The binder covers a mixed surface on a VOC domain-containing protein. Strands supply aromatic and charged side chains, a neighbouring loop presents a lysine and an arginine, and a short helix offers a leucine and a tyrosine.

The target sequence is MAYYETNPRRNSLLGHLSFGVKSMSTCEPFYDAILAPFGIVQVFRNAPRSSAATTCGWGYGSSEPFTLFESPEAAPHGKRTHLAFNAPSRVAVKSFYEAALKNGGTSDGEPGLRTLYGENYYACFVFDPEGHRLEAVFQDPEAEQQ

The starting antibody Fv is VH: QVQLQESGPGLVAPSQSLSITCTVSGFSSMFFVDNWVRQPPGKGLEWLGMISVNGKTSYNSALKSRLSISKDNSKSQVFLKMNSLHTDDTARYYCARQYLFEIEYWGQGTTLTVSS VL: DIVLTQSPASLSASVGETVTITCRASGNIGSQLAWYQQKQGKSPQLLVYSASRLDDGVPSRFSGSGSGTQYSLKINSLQPEDFGSYYCQHADNAVLTFGGGTKLEIK

Modelled complex:
């Protein structure tokens, strides 16, 4: 598509992503910790008084590409589903992984090259505390990561 | 749904070559890896090799000199070739589709007998 | 490369018993381990992925556990249809590894 190849204002194809979690008290600190190495911070939080359902959004500046909604009906996605976050460096991929394990996540694959996916595909895989399958990836060729 | 079906020669003499085709129906993804796995009669599973969507291959190091895996995406086919067959190569040969780190789909397998 | 060692190689048990099959990795595999069931004459079928997560449709009497280098598959209240062979598996960047298998016979 010419628009996505040539437009200098093009963002990633996905404008926003949100999903439900059963426990924001568990998931909020997990996502705070895993996204911090990317320079991504919580930019939105709302805890409605009458509904008690908390919403948290992460991003930068006025951008909120990632949002969690607290819901008792929340469940992990299907087994072939995973969410991949673009990391700024290989060090950030490692930091994402370490933060996940310290904050209630579990390993699904240590940081490392995944050359079957691409020559410079450097990634880790984890589950969040509620079983959502996550990935952090850095795949710039020969890029300076500092 | 994804389905895999192997087809091969059945019976082959020693020193000849094996060629097996796996026909894959259904969807594909950059995270799928197609594997060849064999199982000698009464024995366990032995991984032979793999090929990724972008054509990158990897082989069992003990068998690497005799193996070649290739694919034809236009026909949705994956090929296993094995040279210099021995009677020890008698086995059921499976193709198996891996998503990320686990095999989700197995073919029914095809039996190869290497006998004079 | 990682080597997976399964034990026992075979076992017999009665219907209703609980059995445990173990898989030891030669190095830390970070819970990246799958279990397969193979009934006689059939292709293997996925039971457990990522050490402890059941595949869709797998009965809850199956459970996987472990971390680091030590992993187990447990079958509670063994049923006649559980007869067959069980394999653990690890996937590296470019290598797939199976354990030697465990043959489960129902008395």

Antibody residues carry HC or LC for heavy or light chain and are numbered sequentially along each chain; unprefixed residues belong to the target. Every structure and outcome here comes from computation, with no measurement of binding behind it.

At the start, HC L100 and HC F101 in CDR-H3 rest on F125, while LC S50 and LC R53 cover F127. CDR-H2 meets the helix at T115 and L116. Salt bridges join HC E102 to R133, HC E104 to R80 and LC D55 to K79. Each step modifies the working design, the best one so far.

Step 1, HC L100→F / LC N93→K, leaves predicted binding about the same. The phenylalanine keeps F125 and trades R133 for H82 and Y117, while the lysine in CDR-L3 lies along G112 and R114. However, HC F31 and HC Y99 lose their own contacts with H82, so the new ring may simply redistribute the packing. Neither substitution is kept.

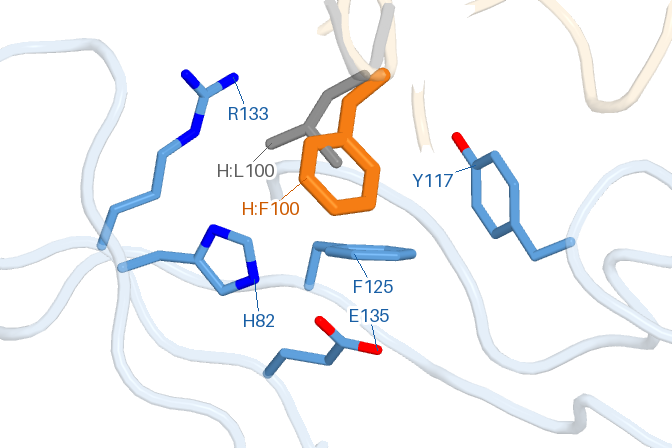
HC L100→F near H82, Y117, F125 and R133, with the old side chain in gray, the new one in orange and target residues in blue. In every panel, a dashed line is a polar contact in that particular model; the text goes by what most predictions agree on, which may be fewer bonds.

With LC Q32→Y / LC S50→W, step 2 is predicted to bind far more weakly. The serine in CDR-L2 hydrogen-bonds to D108 beside F127, whereas the glutamine in CDR-L1 only grazes D108 and G109. The variant cannot be placed reliably on the target, so crowding by the larger rings is only a guess. Both are dropped.

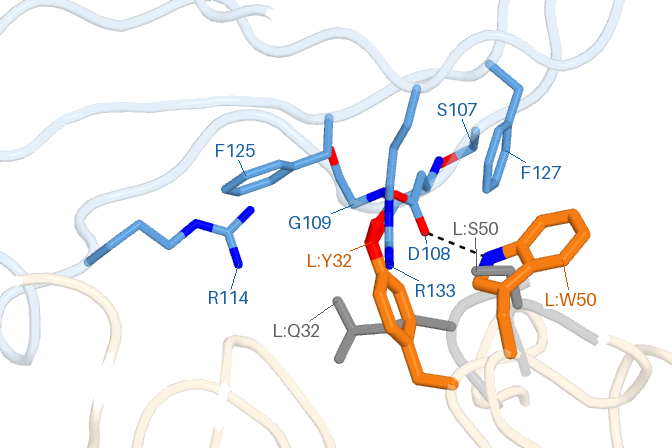
LC Q32→Y / LC S50→W with D108, G109, F125 and F127.

Step 3 tries HC F31→S / LC S50→I, and predicted binding is much weaker. No dependable model of the complex emerges. Serine removes the CDR-H1 ring that lies against H82 and Y117, and isoleucine lacks the hydroxyl that bonds to D108. Either loss could be responsible, and the starting design stands.

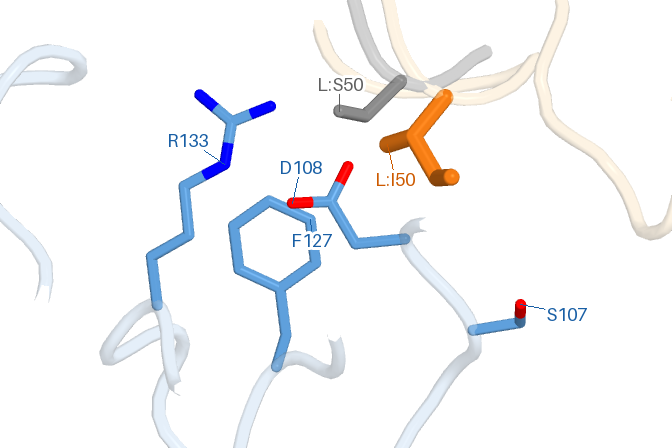
LC S50→I among S107, D108, F127 and R133.

HC S52→G, in step 4, makes little difference to predicted binding. Without a side chain, this CDR-H2 position nearly lets go of L116, while nearby HC N54 gains a hydrogen bond to the T115 backbone. The serine's packing appears modest or replaceable, and the glycine is not adopted.

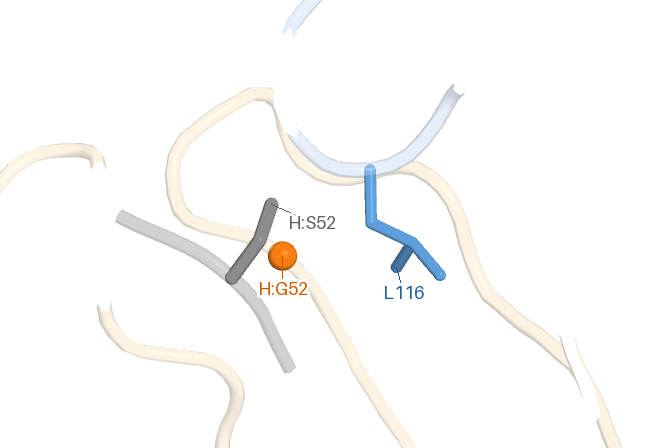
HC S52→G beside L116.

Step 5 makes HC K56→R and is predicted to bind about as tightly as the working design. The CDR-H2 lysine rests against T115; arginine hydrogen-bonds to that residue's backbone and reaches L116 and E119. Elsewhere, the backbone bond from LC G30 to S107 disappears, perhaps offsetting the gain. Lysine stays.

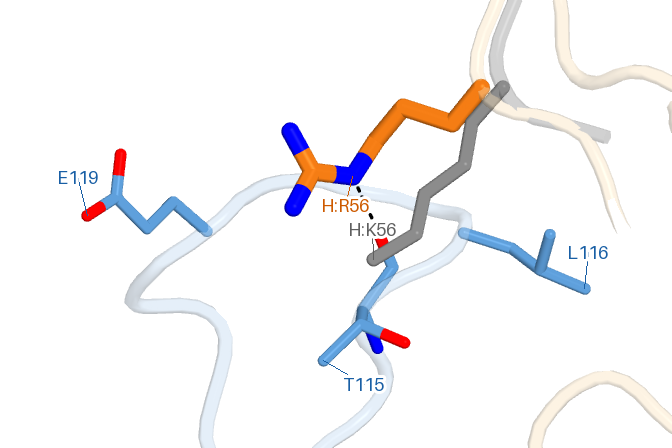
HC K56→R with T115, L116 and E119.

In step 6, HC S52→G / HC N54→L / LC N93→D / LC A94→T leaves predicted affinity essentially level. The aspartate turns a glancing contact into packing against R114 and hydrogen bonds with T115. The glycine loosens contact with L116, the leucine remains peripheral, and the threonine finds no lasting partner. Gains and losses may cancel, and the set is left behind.

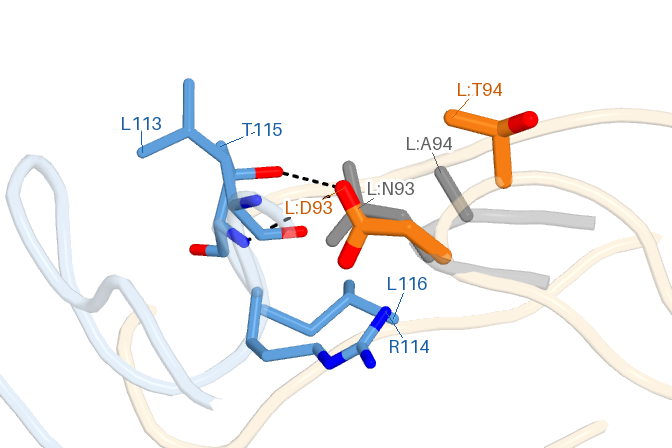
LC N93→D / LC A94→T along L113, R114, T115 and L116.

Step 7 introduces HC F32→D, which is predicted to bind more tightly. The phenylalanine in CDR-H1 has no consistent target contact, but aspartate forms a salt bridge with R80. An arginine can engage more than one carboxylate, so this added charge pairing plausibly explains the gain. HC Y105 gives up its hold on R80, and HC M30 settles against Y117. HC D32 enters the working design.

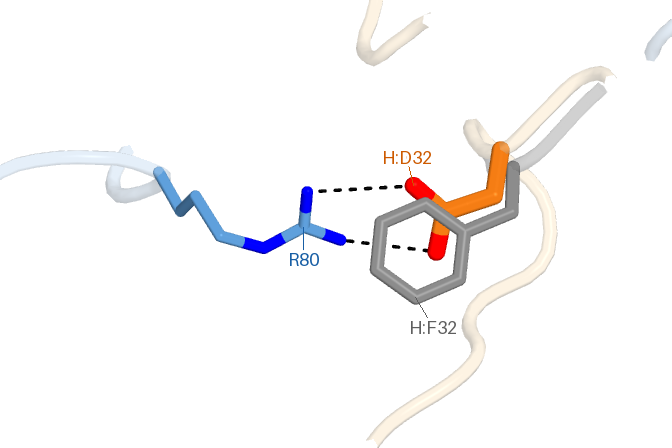
HC F32→D beside R80.

Step 8 combines HC D32→E / HC S52→L / HC E102→D / LC R53→I, and predicted binding weakens sharply. The R80 salt bridge survives, as does packing with L116 and F127. The shorter acid at HC 102 loses its bridge to R133, LC Y49 also leaves R133, and isoleucine cannot keep the hydrogen bond that LC R53 now makes to T106. No single substitution can be blamed, and all are discarded.

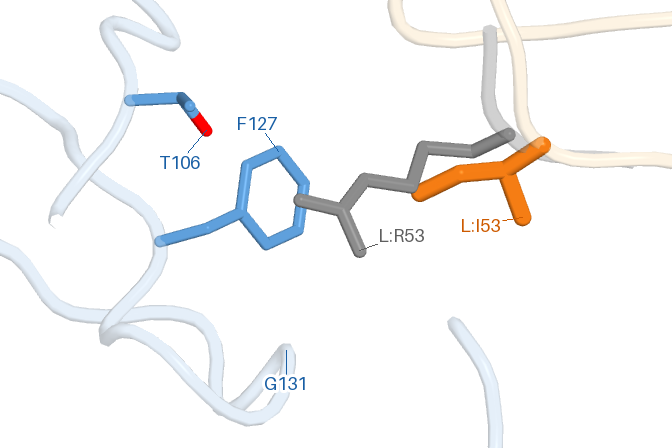
LC R53→I with T106, F127 and G131.

LC N93→D alone, in step 9, is predicted to bind much as the working design does. Asparagine's hydrogen bond to the L113 backbone gives way to packing with R114 and T115 and to bonds with the T115 side chain and the T115 and L116 backbone. Aspartate generally suits the exposed amides at the start of a helix. Yet HC F31 loses Y121 and LC R53 loses T106, possibly cancelling the benefit. Asparagine remains.

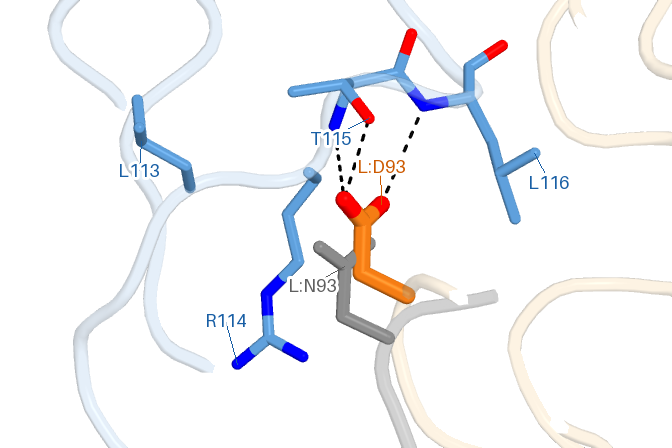
LC N93→D next to L113, R114, T115 and L116.

For step 10, HC D32→E / HC L100→V, the prediction is far weaker binding. Glutamate still pairs with R80. The smaller valine holds F125 but no longer reaches R133, and HC F31 slips from Y121. Poorer filling is one possible cause, but HC E32 also appears in step 8, so the longer acid may carry a cost that its contacts do not reveal. The pair is rejected.

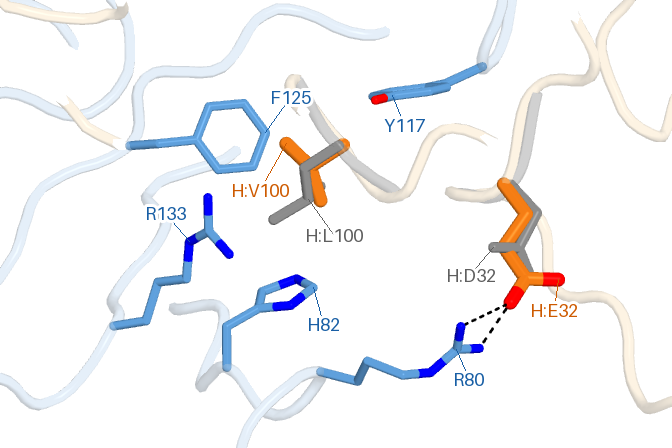
HC D32→E / HC L100→V with R80, H82, F125 and R133.

Step 11, HC L100→W / LC S50→F, is predicted to bind much more weakly. Tryptophan touches H82, Y117 and F125 but not R133, as the tolerated phenylalanine does in step 1. Here HC M30 also loses Y117 and Y121, which may reflect crowding. At LC 50, the ring lies against S107, D108 and F127 but sacrifices the D108 hydrogen bond. Either substitution may be costly, and neither goes forward.

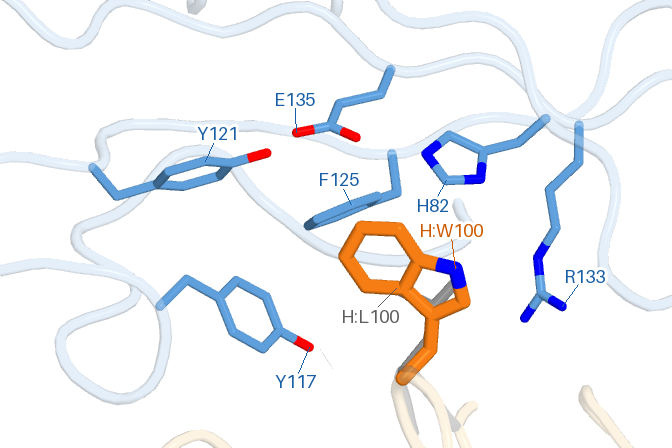
HC L100→W among H82, Y117, Y121, F125 and R133.

Step 12 brings HC E102→A / LC S31→N, with no appreciable change in predicted binding. Alanine removes the R133 salt bridge, and the CDR-L1 asparagine merely brushes T106 and S107. LC Y49 shifts from R133 to K79, and LC Q32 picks up G109. The bridge seems dispensable in this setting, which cautions against blaming step 8 on its loss alone. The working design is unchanged.

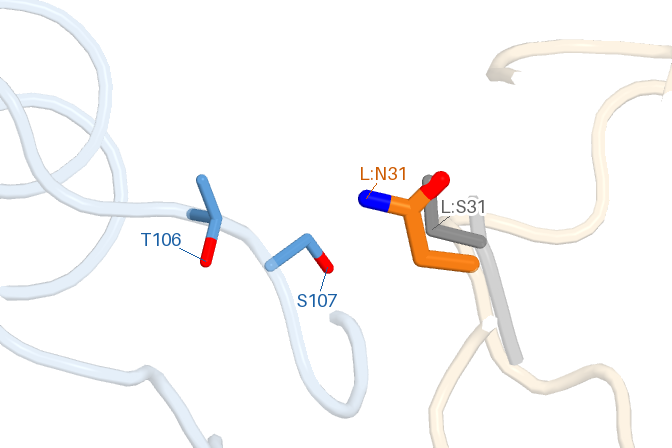
LC S31→N beside T106 and S107.

With HC S29→Y / HC F31→I / HC L100→V / HC E102→Y in step 13, predicted affinity falls steeply. The tyrosines do find partners, HC Y29 lying against R80 and HC Y102 hydrogen-bonding to R133 in place of the salt bridge. But isoleucine keeps only Y117 from the patch of H82, Y117 and Y121, and valine again misses R133. Thinner central packing is a reasonable explanation, though not an isolated one. None is retained.

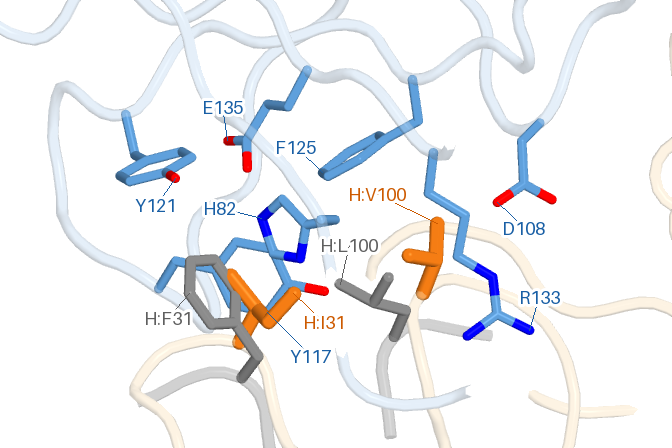
HC F31→I / HC L100→V with H82, Y117, Y121, F125 and R133.

Step 14 pairs HC F101→K / LC Y49→F, and predicted binding holds steady. Lysine exchanges the ring's contact with F125 for a hydrogen bond to the D108 backbone, at the price of approaching the positive charge of R114. The framework phenylalanine lies against R133 just as tyrosine does. HC 101 apparently need not be aromatic, although the pair is not taken up.

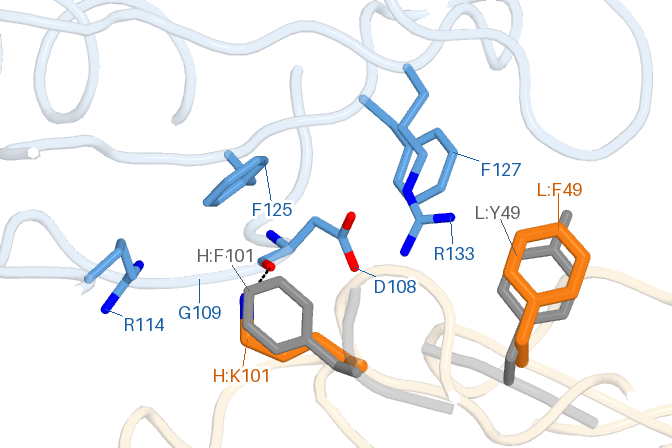
HC F101→K / LC Y49→F with D108, R114, F125 and R133.

In step 15, HC L100→D / LC S31→L / LC Y49→E / LC D55→L is predicted to bind far more weakly. The modelled complex is too uncertain to show new contacts. The substitutions remove the acid that pairs with K79 and put charges where side chains had packed against F125 and R133. Burying aspartate beside F125 would probably be expensive, since it must shed water. All are set aside.

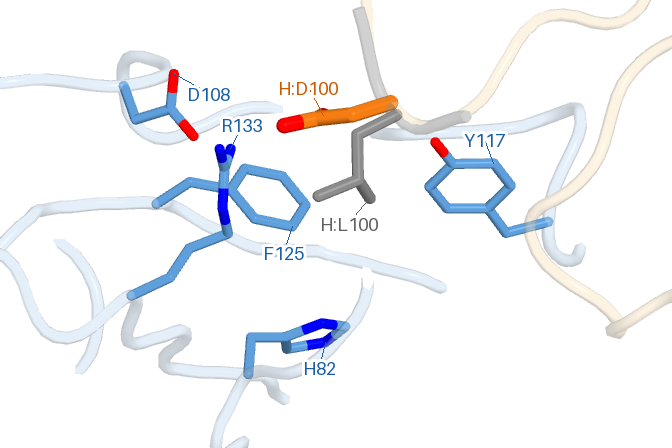
HC L100→D among H82, D108, Y117, F125 and R133.

Step 16 makes HC F101→N / LC G30→Y / LC D92→H / LC N93→D and is predicted to bind more tightly. Asparagine leaves F125 and bonds to the D108 backbone, as lysine does in step 14, but brings no positive charge near R114. Tyrosine preserves the backbone bond to S107 and adds packing against E110, which also gains a hydrogen bond from LC Q32. Histidine only skims E110 and R114, while aspartate again bonds to T115 and L116. Because LC N93→D alone is neutral, the gain probably needs some of its companions. The whole set joins the working design.

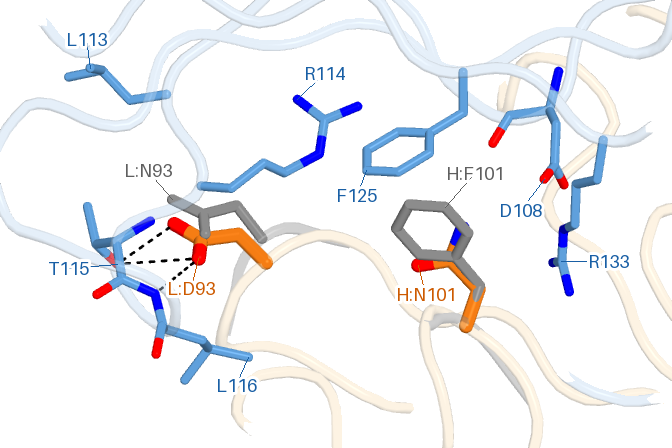
HC F101→N / LC N93→D with D108, R114, T115, L116 and F125.

HC L100→I / LC S31→N, in step 17, gives tighter predicted binding. Isoleucine keeps both F125 and R133, unlike valine, and exchanges Y117 for H82. Asparagine sits against S107, which serine hardly reaches, while LC S50 loses a hydrogen bond to R133. A better fit from the same hydrophobic volume is plausible, but neither substitution is tested alone. Both are kept.

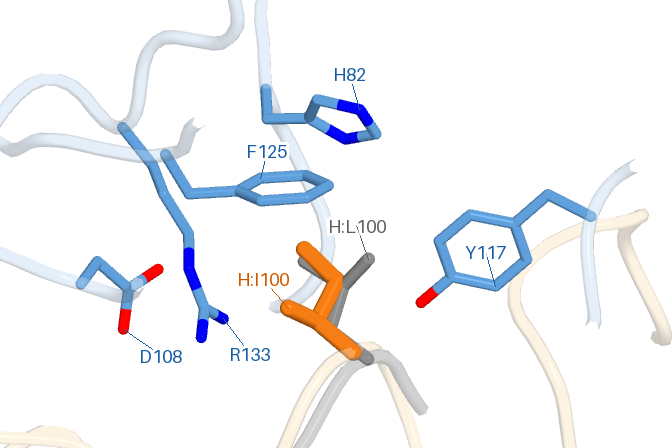
HC L100→I among H82, D108, Y117, F125 and R133.

The best design overall carries HC F32→D / HC L100→I / HC F101→N / LC G30→Y / LC S31→N / LC D92→H / LC N93→D. It is predicted to bind far more tightly than the start, and its interface is modelled with confidence.

Its sequence is VH: QVQLQESGPGLVAPSQSLSITCTVSGFSSMFDVDNWVRQPPGKGLEWLGMISVNGKTSYNSALKSRLSISKDNSKSQVFLKMNSLHTDDTARYYCARQYINEIEYWGQGTTLTVSS VL: DIVLTQSPASLSASVGETVTITCRASGNIYNQLAWYQQKQGKSPQLLVYSASRLDDGVPSRFSGSGSGTQYSLKINSLQPEDFGSYYCQHAHDAVLTFGGGTKLEIK

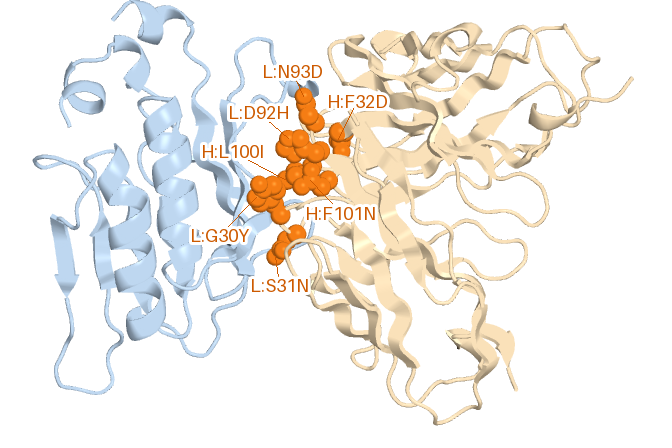
The whole final complex, with the target in pale blue, the binder in pale orange and side chains that differ from the start as orange spheres.

Against this target, the predictions favor acids facing the basic loop: HC D32 and HC E104 at R80, and LC D55 at K79. Aspartate at HC 32 is the only gain traced to a single substitution. In the centre, they favor a medium-sized hydrophobic residue at HC 100 that spans F125 and R133, with HC F31 and HC Y99 engaging H82 and HC M30 covering Y117 and Y121.

Around that centre, the favored design uses compact polar side chains: LC S50 and HC N101 at D108, LC N31 at S107, and LC D93 at the start of the helix. LC Y30 adds a ring against E110. HC 52, HC 56 and HC 102 each tolerate at least some change.

The predictions argue against bulky hydrophobic residues at LC 50, removal of the ring at HC 31, glutamate at HC 32, and valine, tryptophan or aspartate at HC 100. Each of these appears only alongside other substitutions, so each is best treated as a suspected liability.